User: Which surface of the transcriptional regulator MntR does this 64-residue minibinder cover?

Target: MDRLGQSLEDYLEAIYLISKERKVVRITEIADRLGVKKPSVVAAVKKLKDLGLVEQERYGYIELTDEGKVVAHEIYSRHLTLFRFFRDVLGVDARVANQDACMMEHYLSEETLTKLKRFVERLLEGGE

Starting binder: MSPKVRKELREEARVAFAIMWQAATNQAIKLIKAGTPKSLKRAKEMIEMRDRPAAKKTELIKAL

A model of the two together, with the target as the first chain:
Amino acid sequence: MDRLGQSLEDYLEAIYLISKERKVVRITEIADRLGVKKPSVVAAVKKLKDLGLVEQERYGYIELTDEGKVVAHEIYSRHLTLFRFFRDVLGVDARVANQDACMMEHYLSEETLTKLKRFVERLLEGGE
Amino acid sequence: MSPKVRKELREEARVAFAIMWQAATNQAIKLIKAGTPKSLKRAKEMIEMRDRPAAKKTELIKAL
């Protein structure tokens, strides 16, 4: 599957994380989490709907489709791998490690991320 | 940890740093070529983020 653009991946990941914390996902919550204005969120949600990754309910609540959940999980998995590398292996402060992971997660190949994940696991968890 | 595992971990670390450095550099170059004030600011942020893990590379490999 071809990757989404960086901006849409950030929106989809935000929707995913909010959905794990709350029963419904609202435009305002996405805007607050990403530090963007509501019209930007509306435009991004429309693009995600066009791609089949989210649906918008009668009351404006946003839900991930099955495909949307798979894509969002992959994006979040990339974030976690990078975050653990930066924070736990390199000792980068958690706030900075999160920022660095957010920036980098869009630009590494699946092969690279798989190898990085295994490296981090071997170093921190004693390997398999 | 066995000497074989240590050697493998050092090589994996070198590869991980190189790939992350190159990916961030490639993205920064694209932003510089775009040439707008916004894209140039983003490029600077990308380079700063690239350099942070690179500065820790030698120390990590020595610890392995």

Model: Its two helices lie across a mostly helical, hydrophobic face of MntR that includes Phe85, Phe86, Leu90, Met103, Met104, Tyr107 and Phe119, with charged Asp100 and Arg122 alongside. Every structure and outcome here comes from computational prediction, with nothing measured in a lab.

User: The first step is Ala16Gly + Ala23Leu + Glu45Val + Leu60Phe. Binder Leu60 rests on target Val89, while the others only graze MntR. Is affinity likely to rise or fall?

Model: It likely falls sharply, and the starting design remains the reference, the best so far. No reliable complex emerges. Glycine may loosen the first helix, or larger side chains may crowd the interface, but no single edit can be blamed.

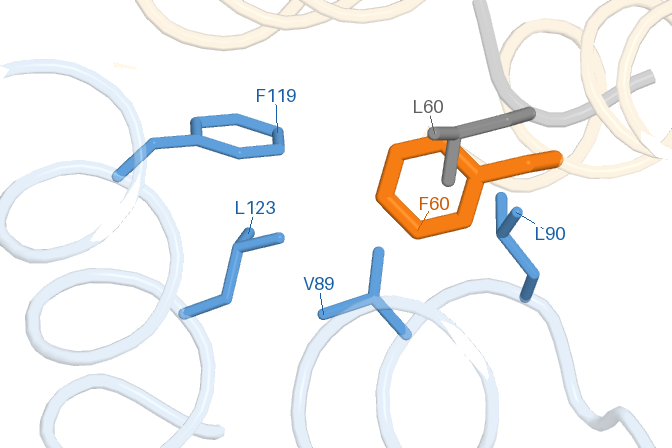
Leu60Phe near target Val89, Leu90, Phe119 and Leu123, with the old side chain gray, the new one orange and target residues blue. Here and below, any dashes link polar atoms that lie close in one sampled model; the text counts only contacts that most of the models share.

User: Ile19, in the first helix, lies against target Thr112. How does Ile19Glu compare with the reference?

Model: It probably outperforms it, and becomes the new reference. Glu19 keeps the contact and adds a hydrogen bond to Thr112, while binder Ala23 settles against target Tyr107. A carboxylate can pair with threonine's hydroxyl as isoleucine cannot, which may explain the gain.

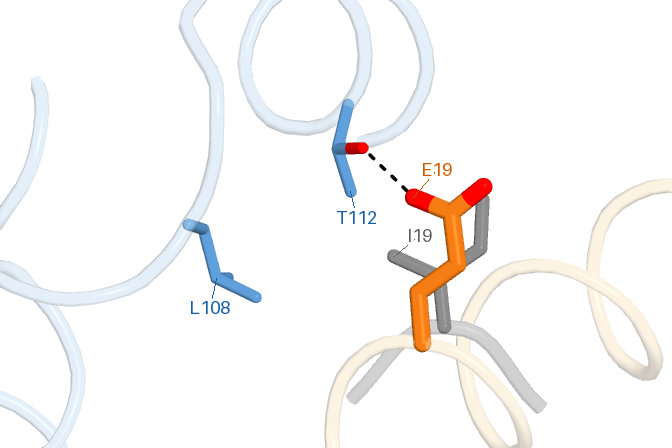
Ile19Glu beside target Leu108 and Thr112.

User: Rate Met20Trp + Arg42Tyr + Glu45Lys + Lys56Phe for affinity. Met20 touches target Phe85, Phe86 and Leu108, Lys56 touches target Leu90 and Val92, and the other two make only glancing contact.

Model: Strongly negative, most likely, so the reference stays. The binder cannot be placed with confidence. Rigid rings might fit poorly where flexible chains lay, though the edits' effects cannot be separated.

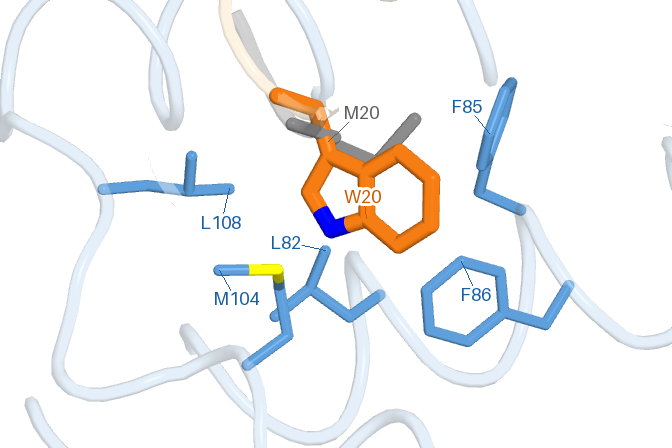
Met20Trp, overlaid on the earlier pose, among target Leu82, Phe85, Phe86, Met104 and Leu108.

User: Does Glu8Tyr + Gln27Tyr + Arg42Phe + Met49His improve affinity? Glu8 forms a salt bridge with target Arg122, and Gln27 meets target Tyr107. Arg42 skims MntR, while Met49 lies on its Asp100, Met103 and Met104.

Model: No, predicted affinity drops steeply, and the edits are discarded. The binding mode becomes uncertain. Removing a charge pair and a well-seated methionine could both hurt, but neither is tested alone here.

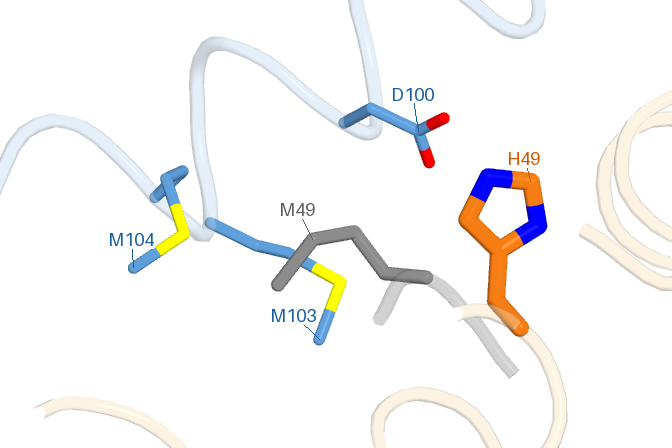
Met49His, overlaid on the earlier pose, near target Asp100, Met103 and Met104.

User: In which direction does Glu8Arg alone push binding, given Glu8's salt bridge to target Arg122?

Model: Far downward in the prediction, so Glu8 stays. There is no dependable structure to inspect, but putting a positive charge opposite arginine plausibly turns attraction into repulsion.

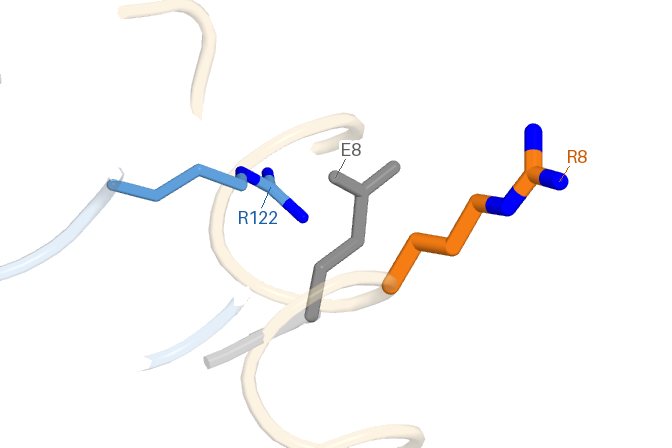
Glu8Arg, overlaid on the earlier pose, opposite target Arg122.

User: Is Met20Phe expected to increase affinity? Met20 sits mid-helix against target Phe85, Phe86 and Leu108.

Model: No, a large decrease is expected, and the reference keeps methionine. No convincing complex forms. Phenylalanine suits such a hydrophobic patch chemically, so the trouble may be fitting a rigid ring among this reference's other side chains.

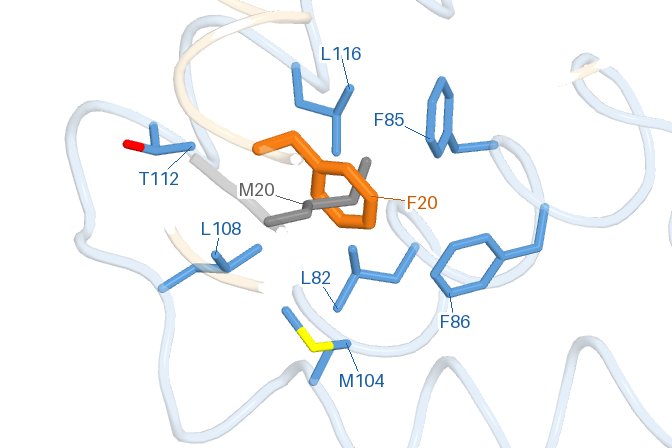
Met20Phe among target Leu82, Phe85, Phe86, Met104, Leu108, Thr112 and Leu116.

User: Lys56, in the second helix, lies along target Leu90 and Val92. Is Lys56Trp likely to gain or lose affinity?

Model: It is likely to lose a great deal, and is dropped. The model finds no trustworthy placement. Lysine's slender chain can cover hydrophobic residues while its charge stays in water, and a broad ring may not fit there.

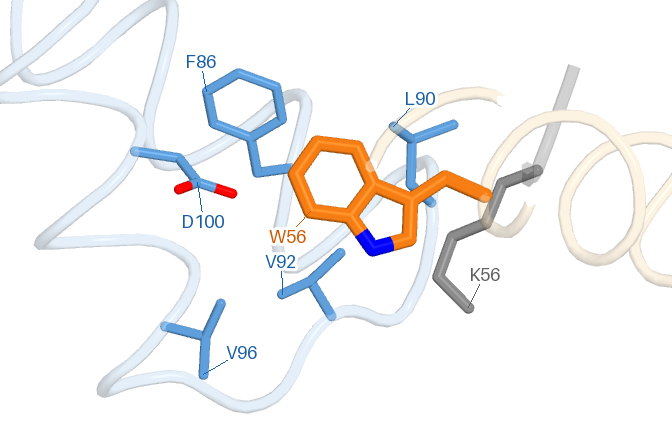
Lys56Trp near target Phe86, Leu90, Val92, Val96 and Asp100.

User: Leu64, at the binder's tail, just brushes target Leu123. How does Leu64Ala measure up?

Model: It probably falls far below the reference and is set aside. The complex is no longer confidently predicted, which so faint a contact does not explain.

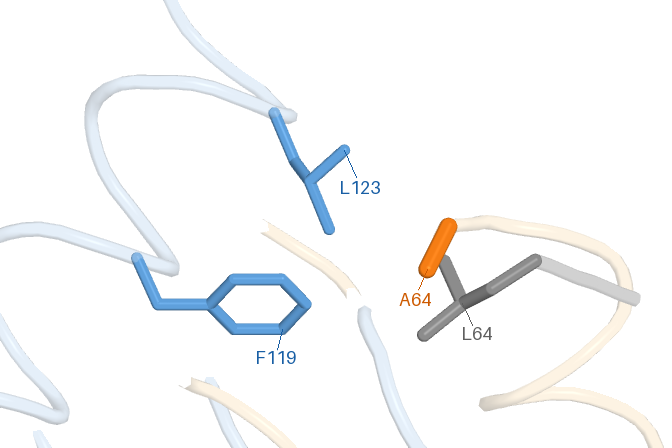
Leu64Ala near target Phe119 and Leu123.

User: Ala13, in the first helix, sits against target Phe119. Is Ala13Ser positive, negative or null for affinity?

Model: Most likely very negative, so alanine stays. The docking becomes unreliable. Serine may bring a hydroxyl into a nonpolar contact without a partner, and it also favors helices less than alanine does.

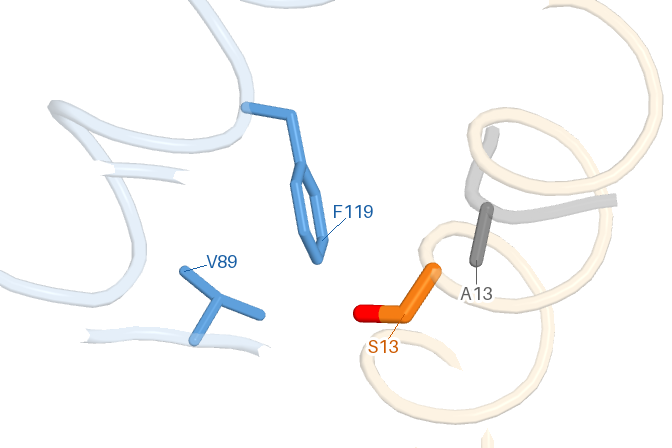
Ala13Ser near target Val89 and Phe119.

User: Does Glu8Lys, replacing the acid paired with target Arg122, improve affinity?

Model: No, computed affinity drops heavily, and the reference stands. No arrangement is well supported. As with arginine, the inferred cause is a positive charge where MntR presents one of its own.

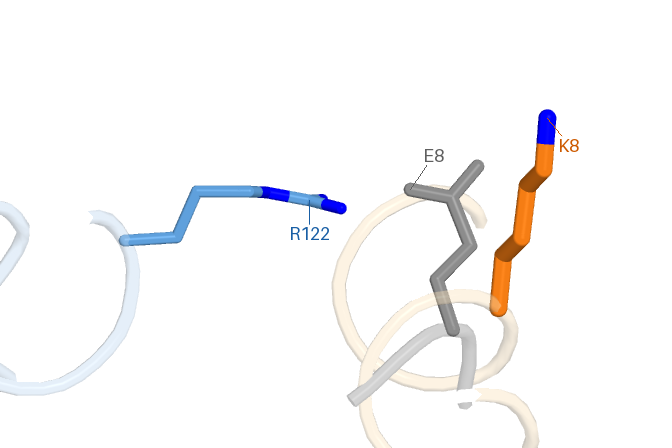
Glu8Lys, overlaid on the earlier pose, opposite target Arg122.

User: Gln27, late in the first helix, leans on target Tyr107. Which way does Gln27Leu move binding?

Model: Steeply downward, by prediction, so Gln27 is kept. The binder's position is left unresolved. Leucine could in principle rest on a tyrosine ring, so the contacts offer no clear reason.

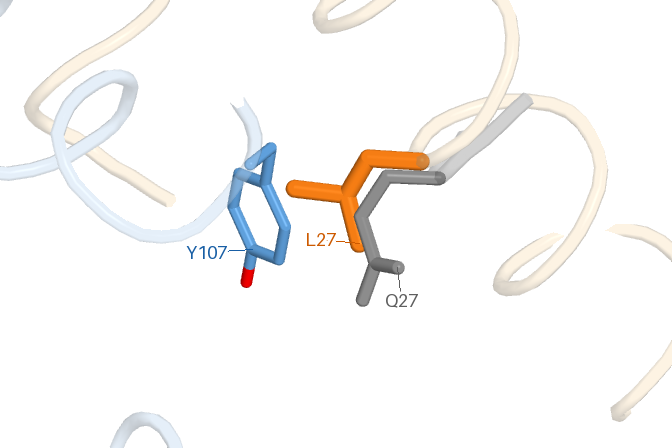
Gln27Leu, overlaid on the earlier pose, beside target Tyr107.

User: Glu8Asp shortens the side chain that bridges to target Arg122. Is an increase in affinity expected?

Model: No, a large decrease is expected, and Glu8 remains. Asp8 hardly reaches Arg122, and binder Glu19 loses its hydrogen bond to target Thr112. Reach apparently matters as well as charge.

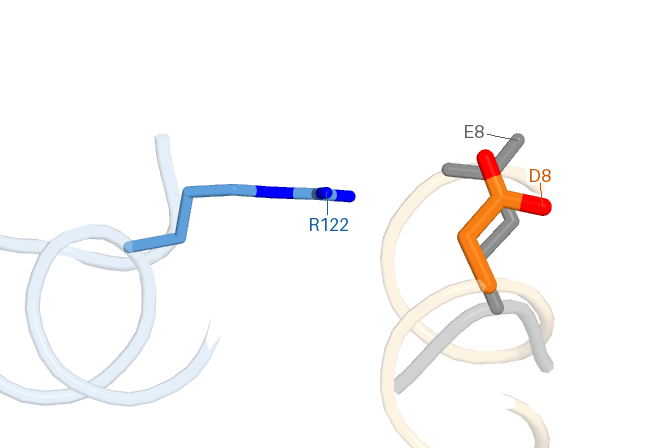
Glu8Asp opposite target Arg122.

User: Ala16, in the first helix, makes only slight contact with target Leu116. Assess Ala16Leu for affinity.

Model: It likely gains affinity and becomes the reference. Leu16 nestles against target Lys115, Leu116 and Phe119, seemingly filling space that alanine leaves empty. Binder Glu19 gains a salt bridge to target Lys115, and binder Leu60 and Leu64 now rest on target Phe119 and Leu123 respectively. Binder Met20 loses contact with target Phe86.

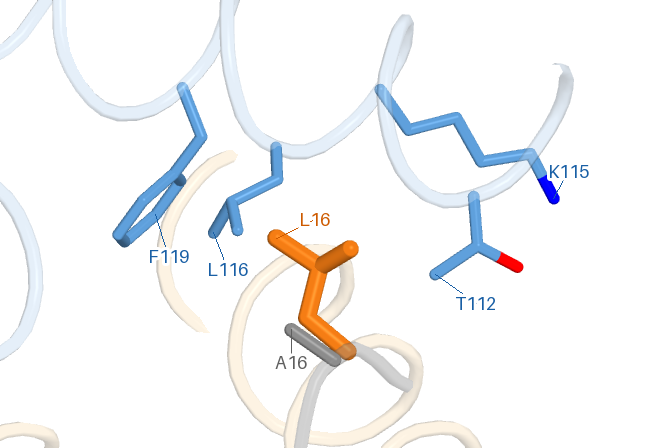
Ala16Leu among target Thr112, Lys115, Leu116 and Phe119.

User: In this reference, Glu8 only grazes target Arg122. How does Glu8Arg compare now?

Model: It probably underperforms, though less severely than before, and is not kept. Arg8 sits close to Arg122, consistent with repulsion. Binder Glu19 loses its bridge to target Lys115, and new contacts from binder Met20 to target Phe86 and binder Glu45 to target Met103 apparently fail to compensate.

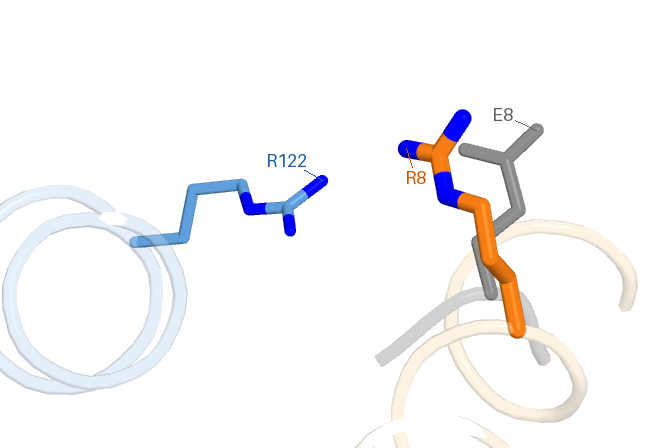
Glu8Arg near target Arg122.

User: Met46, in the second helix, covers target Met103 and Tyr107. How would you rate Met46Tyr for affinity?

Model: Null, most likely, so the reference is unchanged. Tyr46 keeps that packing and hydrogen-bonds to target Gln6 and Tyr107, while binder Glu19 loses its bridge to target Lys115. These changes may cancel, or the new bonds may add little over bonds to water.

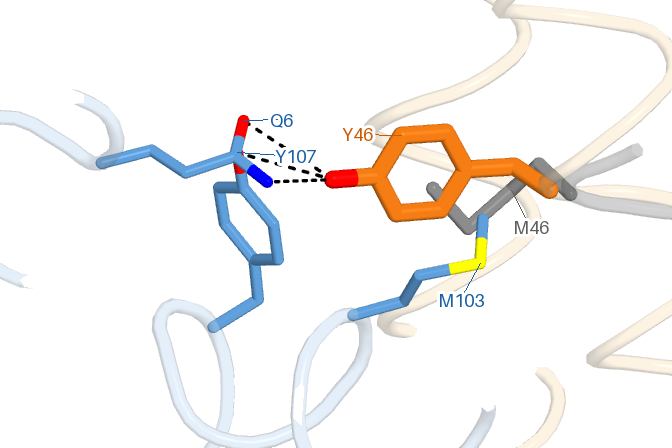
Met46Tyr beside target Gln6, Met103 and Tyr107.

User: Does Met20Phe + Ala23Val + Met46Tyr + Pro53Leu improve affinity? On the target, Phe85 and Leu108 meet binder Met20, Tyr107 meets Ala23, Met103 and Tyr107 meet Met46, and Phe86 meets Pro53.

Model: Yes, predicted affinity improves, and all four edits carry forward. Phe20 fits among target Leu82, Phe85, Met104, Leu108 and Leu116, and Val23 touches target Met104 and Tyr107. Tyr46 rests on target Met103 and hydrogen-bonds to its backbone, while Leu53 keeps the Phe86 contact.

Binder Lys56 gains a hydrogen bond to the backbone of target Leu90. Binder Glu19 loses its hydrogen bond and salt bridge, and binder Arg52 leaves target Val96.

Fuller hydrophobic packing may drive the gain, and replacing proline may steady the second helix, but no edit can take sole credit. Met20Phe fares badly alone on an earlier reference, so its fit seems to depend on Leu16, the accompanying edits, or both.

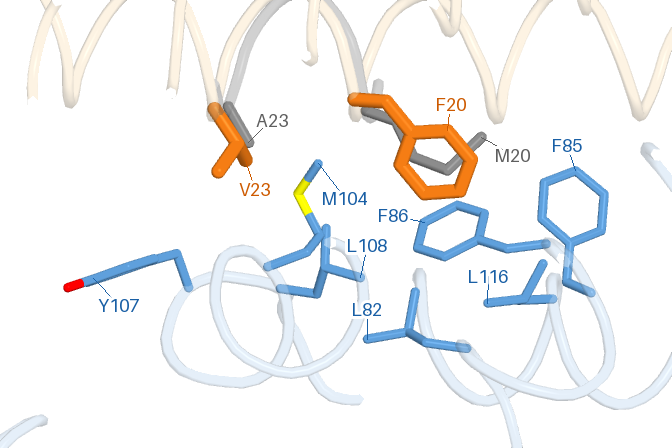
Met20Phe and Ala23Val among target Leu82, Phe85, Phe86, Met104, Tyr107, Leu108 and Leu116.

User: Which design comes out best overall?

Model: The one carrying Ala16Leu + Ile19Glu + Met20Phe + Ala23Val + Met46Tyr + Pro53Leu. It is predicted to be far better than the start, with a confidently modelled interface.

Final binder: MSPKVRKELREEARVLFAEFWQVATNQAIKLIKAGTPKSLKRAKEYIEMRDRLAAKKTELIKAL

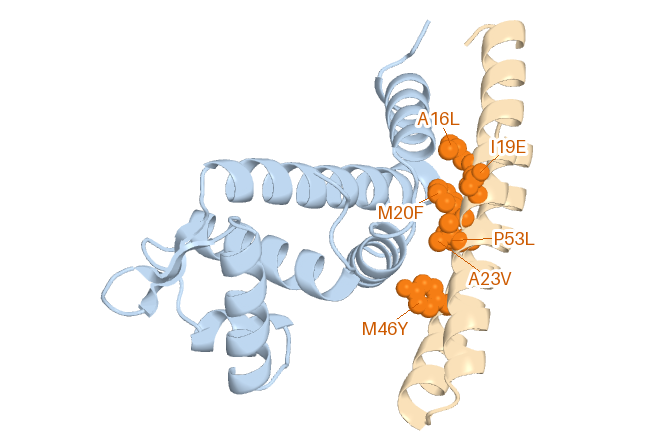
The final complex, with the target pale blue, the binder pale orange and side chains that differ from the start as orange spheres.

User: What does this target want from a binder?

Model: The predictions favor a well-fitted hydrophobic center. On the binder's first helix, Leu9, Ala13 and Leu16 gather around target Phe119, with leucine preferred over alanine at 16. Phe17 and Phe20 cover the patch around target Phe85, although the ring at 20 is favored only alongside other changes. Val23 and Gln27 meet target Tyr107. On the second helix, Tyr46 and Met49 cover target Met103, while Leu53, slender Lys56 and Leu60 lie across target Phe86, Val89 and Leu90.

Around that center, the models favor complementary charges: binder Glu8 and Glu12 facing target Arg122, and binder Arg52 facing target Asp100. Glutamate beats isoleucine at binder position 19, though its polar bonds do not persist in the final design.

The predictions argue against a positive charge or a shorter acid at binder position 8, serine at 13, leucine at 27, tryptophan at 56 and trimming Leu64 to alanine. Those results mostly come from an earlier reference, and position 20 shows that a residue's predicted value can depend on the rest of the binder.